Substitutions in a nanobody modelled against a bacterial DUF5615 domain-containing protein

Target sequence: MRIILDNCTPAPLRRHLVGHEVTLAAQRGWAALSNGDLIKVAESEFDLLITCDRNLRYQQNLTGRTIAILELGVQQWPDLKPLAPMVAQAVDTISPGQYLIILERE

Starting nanobody (VHH) sequence: QVQLQESGGGLVQPGGSLRLSCAASGRTSSTYIGSWFRQAPGKEREFVAVAGPDPSRNFYADSVQGRFTVSRDDAKNTVYLQMNSLKPEDTAVYYCAILQRVSGEVLMIYWGQGTQVTVSS

Computed backbone of the complex, before any changes:
């Protein structure tokens, strides 16, 4: 898949996304875009957006879009690192237009 | 609280078979995906297989492709790993991990405690 990580998503995550084409939003000059604007520019070029912004689903109309969205419940690499193997499996199995939120269980 | 219990591990000779089970208890929610990982002494945990949301999205590590089969029984909240043609390099603690759907789009990660598989003559 063609995957874009938004600016809040820790870049080291891409080491776990083997077999995918991973782009950071900053590499496209999109680091300062609002969530709505990021989706607009990404949806024609990318299959999946990975984000840590928990408000995305409440602020955007996502109906009818083919880009998948994976929202992560943590923002810092030390907290994400233990989850990364299962995040990678969610990425491998996610469907077009799907919206998923992954939270860690204690 | 959801708890995962792996079972089916043990000692087998090369070429043998084992079937691992991972049963989820404590909730009546649905499994989104069920995954198997393994960790040999002194090595990092590695992916083995995932039972996807449907069978067309089952995936395997290259090292086990064609020998291992993942499956699931959602009525029992159980994920299985059938391991055939076992080799000494398959020796590891095998861990089940489940992404369980808890609300709408929200998934939670649960890990099992692991079960030992030893392949030795």
């Amino acid at each position: 898949m063609r995957i874009i990580l938004d600016n809040c998503t820790p870049a080291p995550l891409r080491r776990h996304l083997v077999g995918h084409e991973v782009t950071l939003a900053a590499q496209r000059g999109w680091a300062a875009l609002s969530n709505g604007d990021l989706i607009k520019v990404a949806e024609s070029e990318f299959d999946l957006l990975i984000t840590c912004d928990r408000n995305l689903r409440y602020q955007q109309n996502l109906t009818g879009r083919t880009i998948a969205i994976l929202e992560l419940g943590v923002q810092q690499w030390p907290d994400l690192k233990p989850l990364a193997p299962m995040v990678a499996q969610a990425v491998d199995t996610i469907s077009p237009g799907q919206y998923l939120i992954i939270l860690e269980r204690e | 609280q959801v708890q995962l219990q792996e079972s089916g591990g043990g000692l087998v000779q090369p070429g043998g078979s084992l079937r691992l089970s991972c049963a989820a208890s404590g909730r009546t929610s649905s499994t989104y995906i069920g995954s198997w990982f393994r960790q040999a002494p002194g090595k990092e945990r590695e992916f083995v297989a995932v039972a996807g949301p449907d069978p067309s999205r089952n995936f395997y590590a290259d090292s086990v492709q064609g020998r291992f089969t993942v499956s699931r029984d959602d009525a029992k909240n159980t994920v299985y790993l059938q391991m055939n043609s076992l080799k000494p390099e398959d020796t590891a603690v095998y861990y089940c991990a489940i992404l369980q759907r808890v609300s709408g789009e929200v998934l939670m990660i649960y890990w099992g405690q692991g079960t030992q598989v030893t392949v030795s003559s």

The site comprises a helical stretch of the target, from Lys81 to Thr93, and a strand, from Tyr99 to Glu104. Initially, the binder's CDR3 pairs with the strand through backbone hydrogen bonds, while side chains from all three CDRs and the framework cover the helix. Numbering is sequential along each chain. All structures and effects described here are model predictions, plausible but untested by experiment. Each trial alters the binder and is compared with the parent sequence, the best design up to that point.

Trial 1. Leucine is put in place of Ser35 (CDR1), valine in place of Ile98 and alanine in place of Leu99 (both CDR3). All three original residues reach target Met86, Ile98 only marginally, and Leu99 also meets target Ala90 and Ile102. Predicted affinity is much lower, and the model finds no reliable binding arrangement. Shortening Leu99 may leave a cavity between helix and strand, but its effect is not isolated.

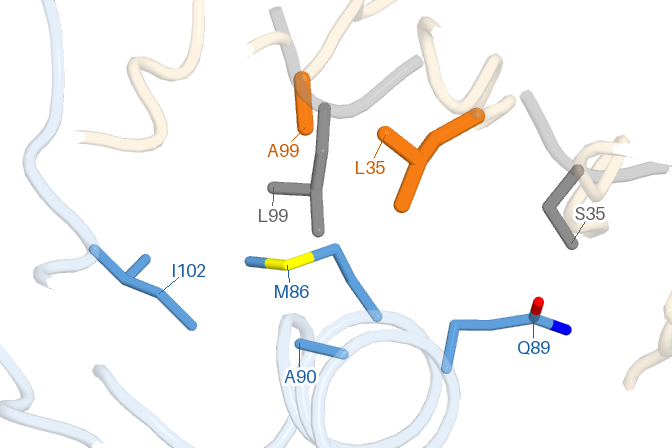
Alanine in place of Leu99 and leucine in place of Ser35 near target Met86, Gln89, Ala90 and Ile102, with old side chains gray, new ones orange and target residues blue. Each close-up shows one of several predicted models, with close polar atoms joined by dashes; the description keeps to bonds found in a majority of the models.

Trial 2. Isoleucine is tried in place of Leu107, a CDR3 residue that lies against target Leu100 and Ile102 and pairs with the strand's backbone. The variant comes out behind in the prediction. The backbone bonds survive, but contact with target Ile102 is lost, probably because isoleucine branches nearer the main chain and fits this surface less well.

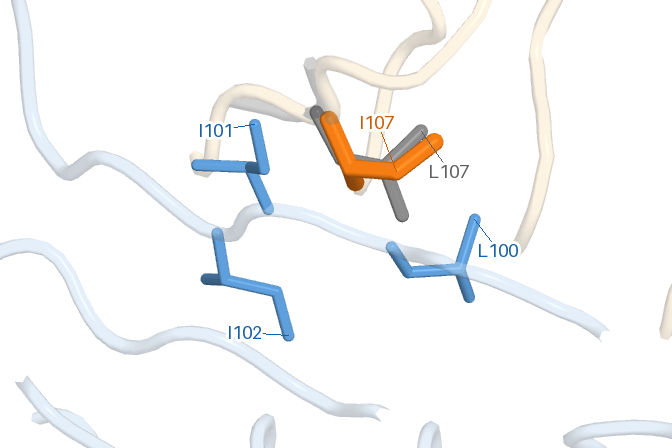
Isoleucine in place of Leu107, with target Leu100, Ile101 and Ile102.

Trial 3. CDR3 receives tyrosine in place of Leu99, phenylalanine in place of Val106 and isoleucine in place of Met108. Leu99 spans helix and strand, Val106 touches target Ile101 and Leu103, and Met108 touches target Leu103 and Arg105. The combination is computed to be strongly unfavorable, and its placement is uncertain. Crowding by the aromatic rings is one possible cause.

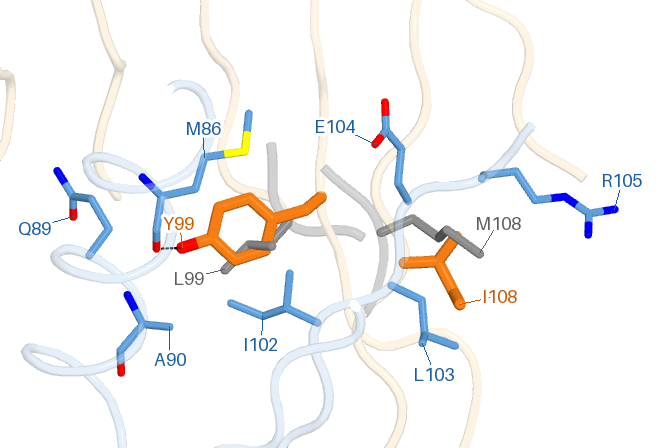
Tyrosine in place of Leu99 and isoleucine in place of Met108, with target Met86, Gln89, Ala90 and Ile102 to Arg105.

Trial 4. Glutamine is put in place of Met108, which rests against target Leu103 and Arg105. Predicted affinity is higher, and this variant becomes the parent sequence. Gln108 only grazes target Glu106, but the binder shifts: its Phe37 reaches target Pro82 and Leu83, while its Tyr32 leaves target Gln98 and Leu100. The gain may come from this repositioning, since the new side chain's contacts do not explain it.

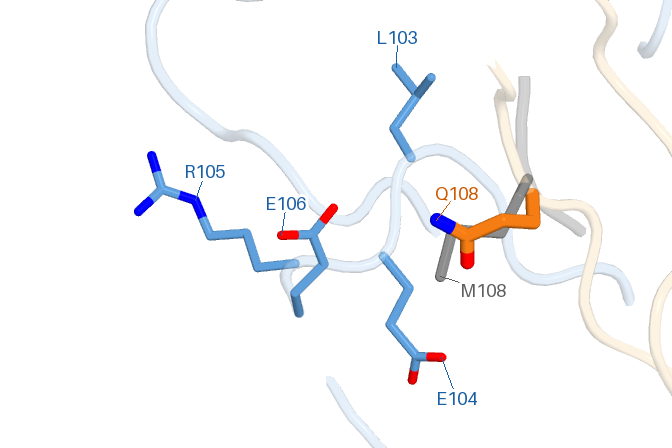
Glutamine in place of Met108, with target Leu103 to Glu106.

Trial 5. Asparagine is introduced in place of Thr31 (CDR1), aspartate in place of Glu105 (CDR3) and phenylalanine in place of Gln108. Thr31 has no persistent partner, Glu105 forms a salt bridge with target Arg57, and Gln108 skims target Glu106. Together the substitutions are expected to hurt. Asp105 keeps the salt bridge and Phe108 meets target Leu103, but binder Val106 and Leu107 lose contact with target Ile101 and Leu100, respectively, which may offset any benefit.

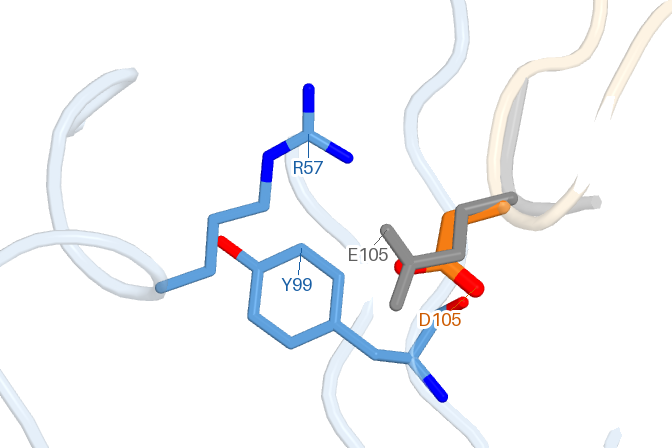
Aspartate in place of Glu105, with target Arg57 and Tyr99.

Trial 6. The substitutions are isoleucine in place of Gly52 (CDR2), tyrosine in place of Leu99 and phenylalanine in place of Leu107. Gly52 just reaches target Gln89, both leucines touch target Ile102, and Leu107 also covers target Leu100. This design comes out far behind in the prediction, without a dependable orientation. All three side chains grow, so overfilling is plausible, though none can be singled out.

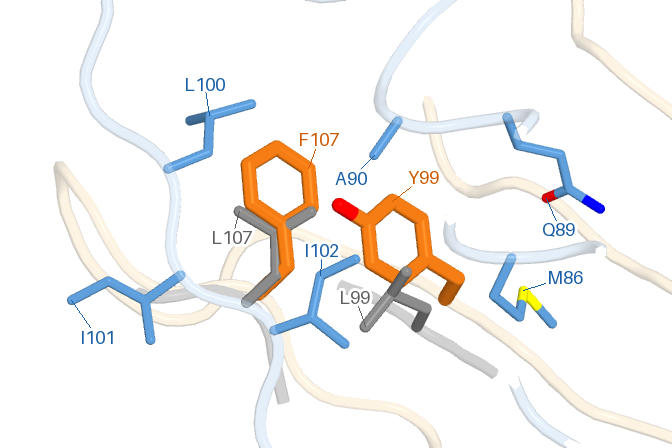
Phenylalanine in place of Leu107 and tyrosine in place of Leu99, with target Met86, Gln89, Ala90 and Leu100 to Ile102.

Trial 7. Glutamine alone is put in place of Gly52, at the margin of target Gln89. Predicted affinity is much lower. Gln52 hydrogen-bonds to that residue, but binder Ile33, Ser35 and Phe37 lose contacts with target Ala90, Met86 and Leu83, respectively. There may be little room for a side chain here, which would also fit the isoleucine in trial 6.

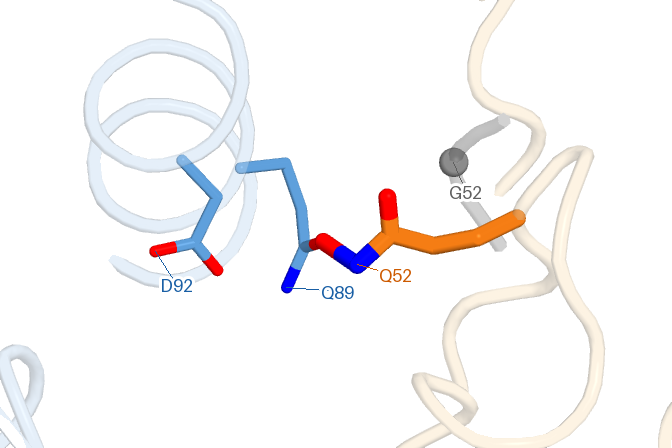
Glutamine in place of Gly52, with target Gln89 and Asp92.

Trial 8. Valine is tested by itself in place of Ile98, which makes only glancing contact with target Met86. The substitution is computed to be unfavorable. Val98 is equally peripheral, while neighboring contacts rearrange and the salt bridge from binder Arg57 to target Asp92 disappears. Isoleucine may act indirectly, by supporting CDR3.

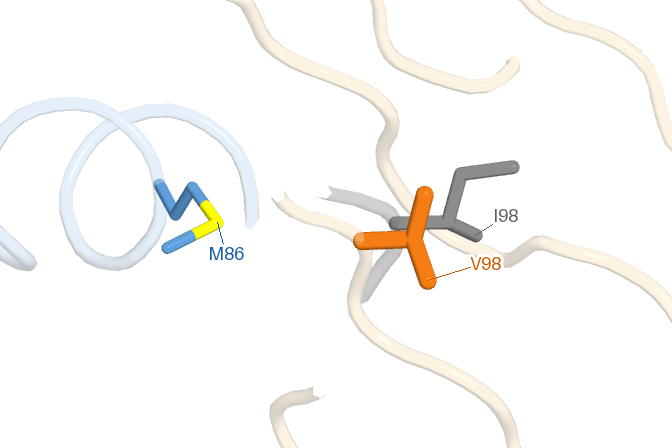
Valine in place of Ile98, with target Met86.

Trial 9. Proline is put in place of Ile98, again at the fringe of target Met86. The variant comes out behind in the prediction. Pro98 has no lasting target contact, and binder Ser35 and Phe37 both lose touch with target Met86. As with valine, altered support for the loop could be responsible.

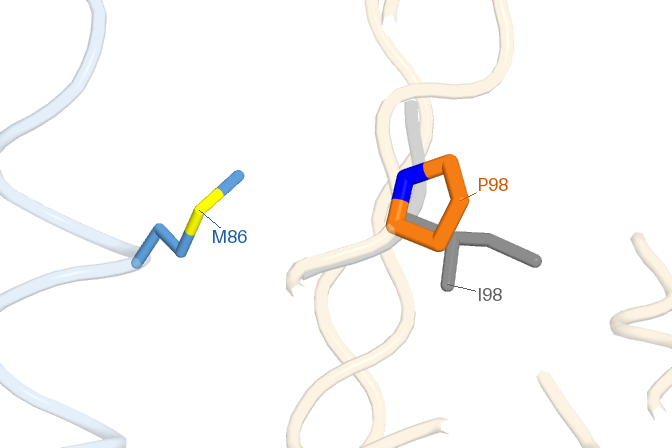
Proline in place of Ile98, with target Met86.

Trial 10. Phenylalanine is introduced in place of Ser35, arginine in place of Pro53 (CDR2) and leucine in place of Glu105. The original residues touch target Met86, Thr93 and Arg57, respectively, the last through a salt bridge. Predicted affinity is higher, and all three substitutions enter the parent sequence. Phe35 spreads across target Pro85, Met86 and Gln89, Leu105 meets target Tyr99, and Arg53 finds no regular partner. Framework Glu44 gains a salt bridge with target Lys81. Fuller coverage of the helix is a likely contributor, although this trial cannot apportion credit.

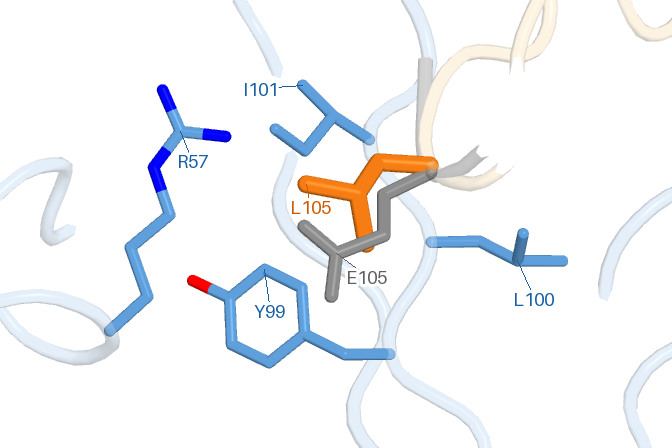
Leucine in place of Glu105, with target Arg57 and Tyr99 to Ile101.

Trial 11. Proline is tried in place of Phe35, whose ring covers target Pro85, Met86 and Gln89. This is expected to hurt greatly, and no trustworthy complex emerges. Proline offers far less surface and may also distort the binder's backbone.

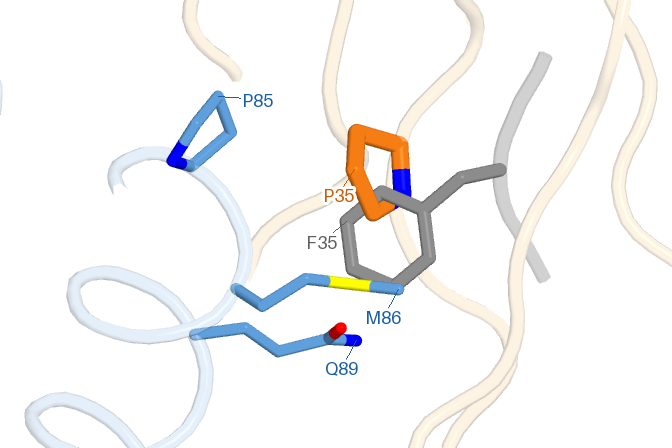
Proline in place of Phe35, with target Pro85, Met86 and Gln89.

Trial 12. Lysine is tried in place of Phe35, over the same three helix residues. The substitution is computed to be strongly unfavorable, and the model cannot settle on a binding mode. A flexible, charged chain is probably a poor substitute for a ring on this largely nonpolar patch.

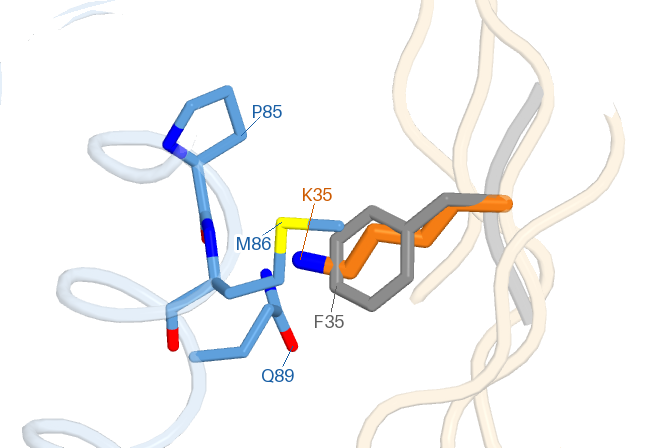
Lysine in place of Phe35, overlaid on the parent's arrangement, with target Pro85, Met86 and Gln89.

Trial 13. Glutamine is put in place of Leu105, which touches target Tyr99 and forms a backbone hydrogen bond with target Ile101. Predicted affinity is essentially unchanged, and the parent sequence is retained. Gln105 gives up the tyrosine contact but keeps the bond, suggesting that leucine's nonpolar contact contributes little.

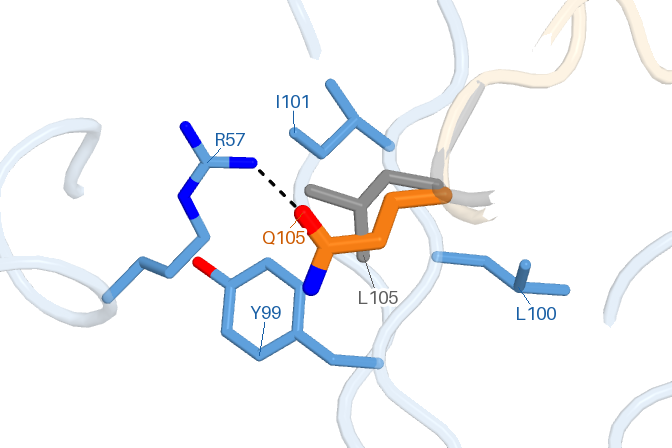
Glutamine in place of Leu105, with target Arg57 and Tyr99 to Ile101.

Trial 14. Serine is put in place of Phe35, glycine in place of Gln100 (CDR3) and glutamate in place of Leu105. Phe35 covers the helix, Gln100 has no consistent partner, and Leu105 touches target Tyr99. The design comes out behind in the prediction. Glu105 recovers the salt bridge with target Arg57, but Ser35 reaches only target Met86, the binder shifts, and its Glu44 leaves target Lys81. Loss of the ring is a plausible cause, in line with trials 11 and 12, though the other substitutions may contribute.

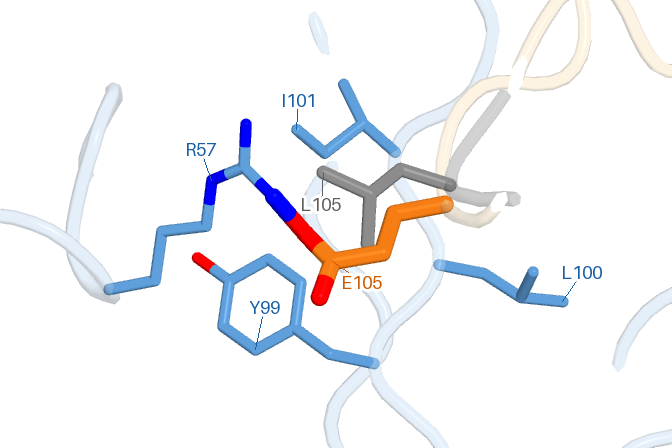
Glutamate in place of Leu105, with target Arg57 and Tyr99 to Ile101.

Trial 15. Proline is introduced in place of Val106, which lies against target Leu103. Predicted affinity is much lower. Pro106 makes no sustained contact, and the binder moves, taking its Glu44 away from target Lys81 and close to the like-charged target Asp79. Proline probably distorts the CDR3 segment that pairs with the strand.

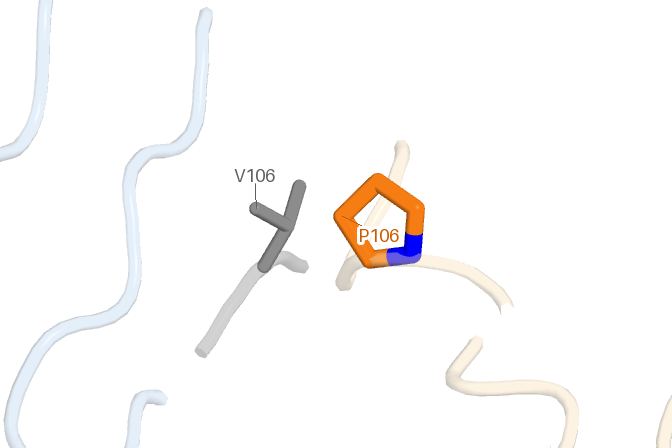
Proline in place of Val106, with the parent overlaid on the variant's arrangement and no target residue near enough to draw.

Trial 16. Methionine is put in place of Gln108, which in the current parent hydrogen-bonds to the backbone of target Leu103, Glu104 and Arg105. The substitution is computed to be favorable and is kept. Met108 lies along those three residues, while binder Ile109 gains a backbone bond with target Arg105 and binder Tyr110 also meets that arginine. Extended strand pairing may explain the gain. Because this reverses trial 4, the preference here appears to depend on the rest of the binder.

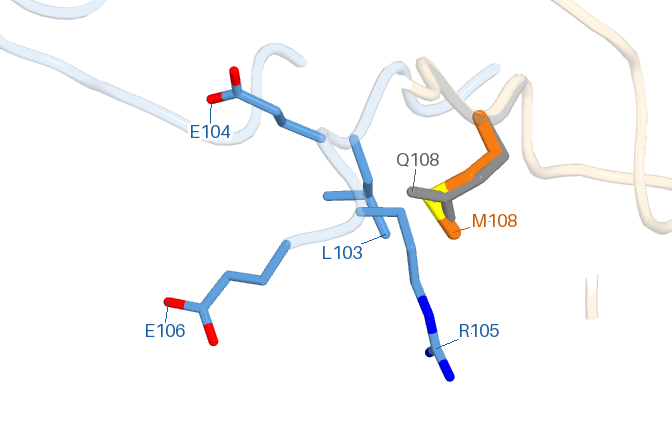
Methionine in place of Gln108, with target Leu103 to Glu106.

The best design overall is that of trial 16: QVQLQESGGGLVQPGGSLRLSCAASGRTSSTYIGFWFRQAPGKEREFVAVAGRDPSRNFYADSVQGRFTVSRDDAKNTVYLQMNSLKPEDTAVYYCAILQRVSGLVLMIYWGQGTQVTVSS

It differs from the start by Phe35, Arg53 and Leu105. Its predicted affinity is much higher, and its interface is modelled with confidence.

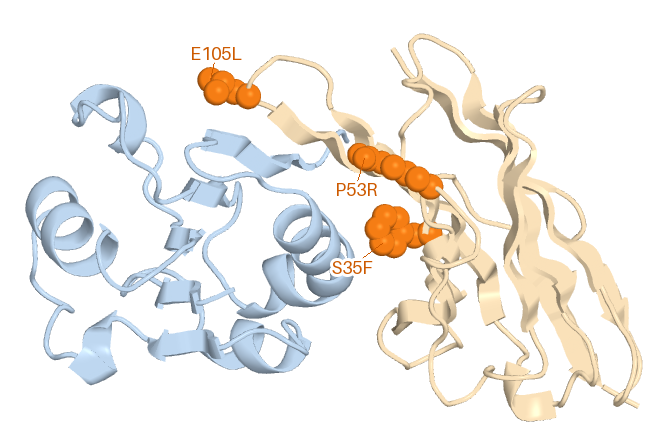
The whole final complex, with the target pale blue, the binder pale orange and side chains that differ from the start as orange spheres.

The predictions favor a binder that covers the target's helix with nonpolar side chains and pairs CDR3 with the backbone of target Ile101, Leu103 and Arg105. Over target Pro85, Met86 and Gln89, phenylalanine is the preferred residue tested at binder position 35, flanked by framework Phe37 and Trp111. Binder Leu99 and Ile109 bridge target Met86 and Ile102, and leucine suits position 107 better than isoleucine. Binder Glu44 supplies a negative charge opposite target Lys81. Position 105 accepts leucine or glutamine, so a salt bridge to target Arg57 appears dispensable, and position 108 favors methionine in the final context.

The predictions argue against proline at binder positions 35, 98 and 106, lysine at 35, shortening Ile98 and enlarging Gly52. Aromatic rings at 99, 106 and 107 are also suspect, though they are tested only in combination.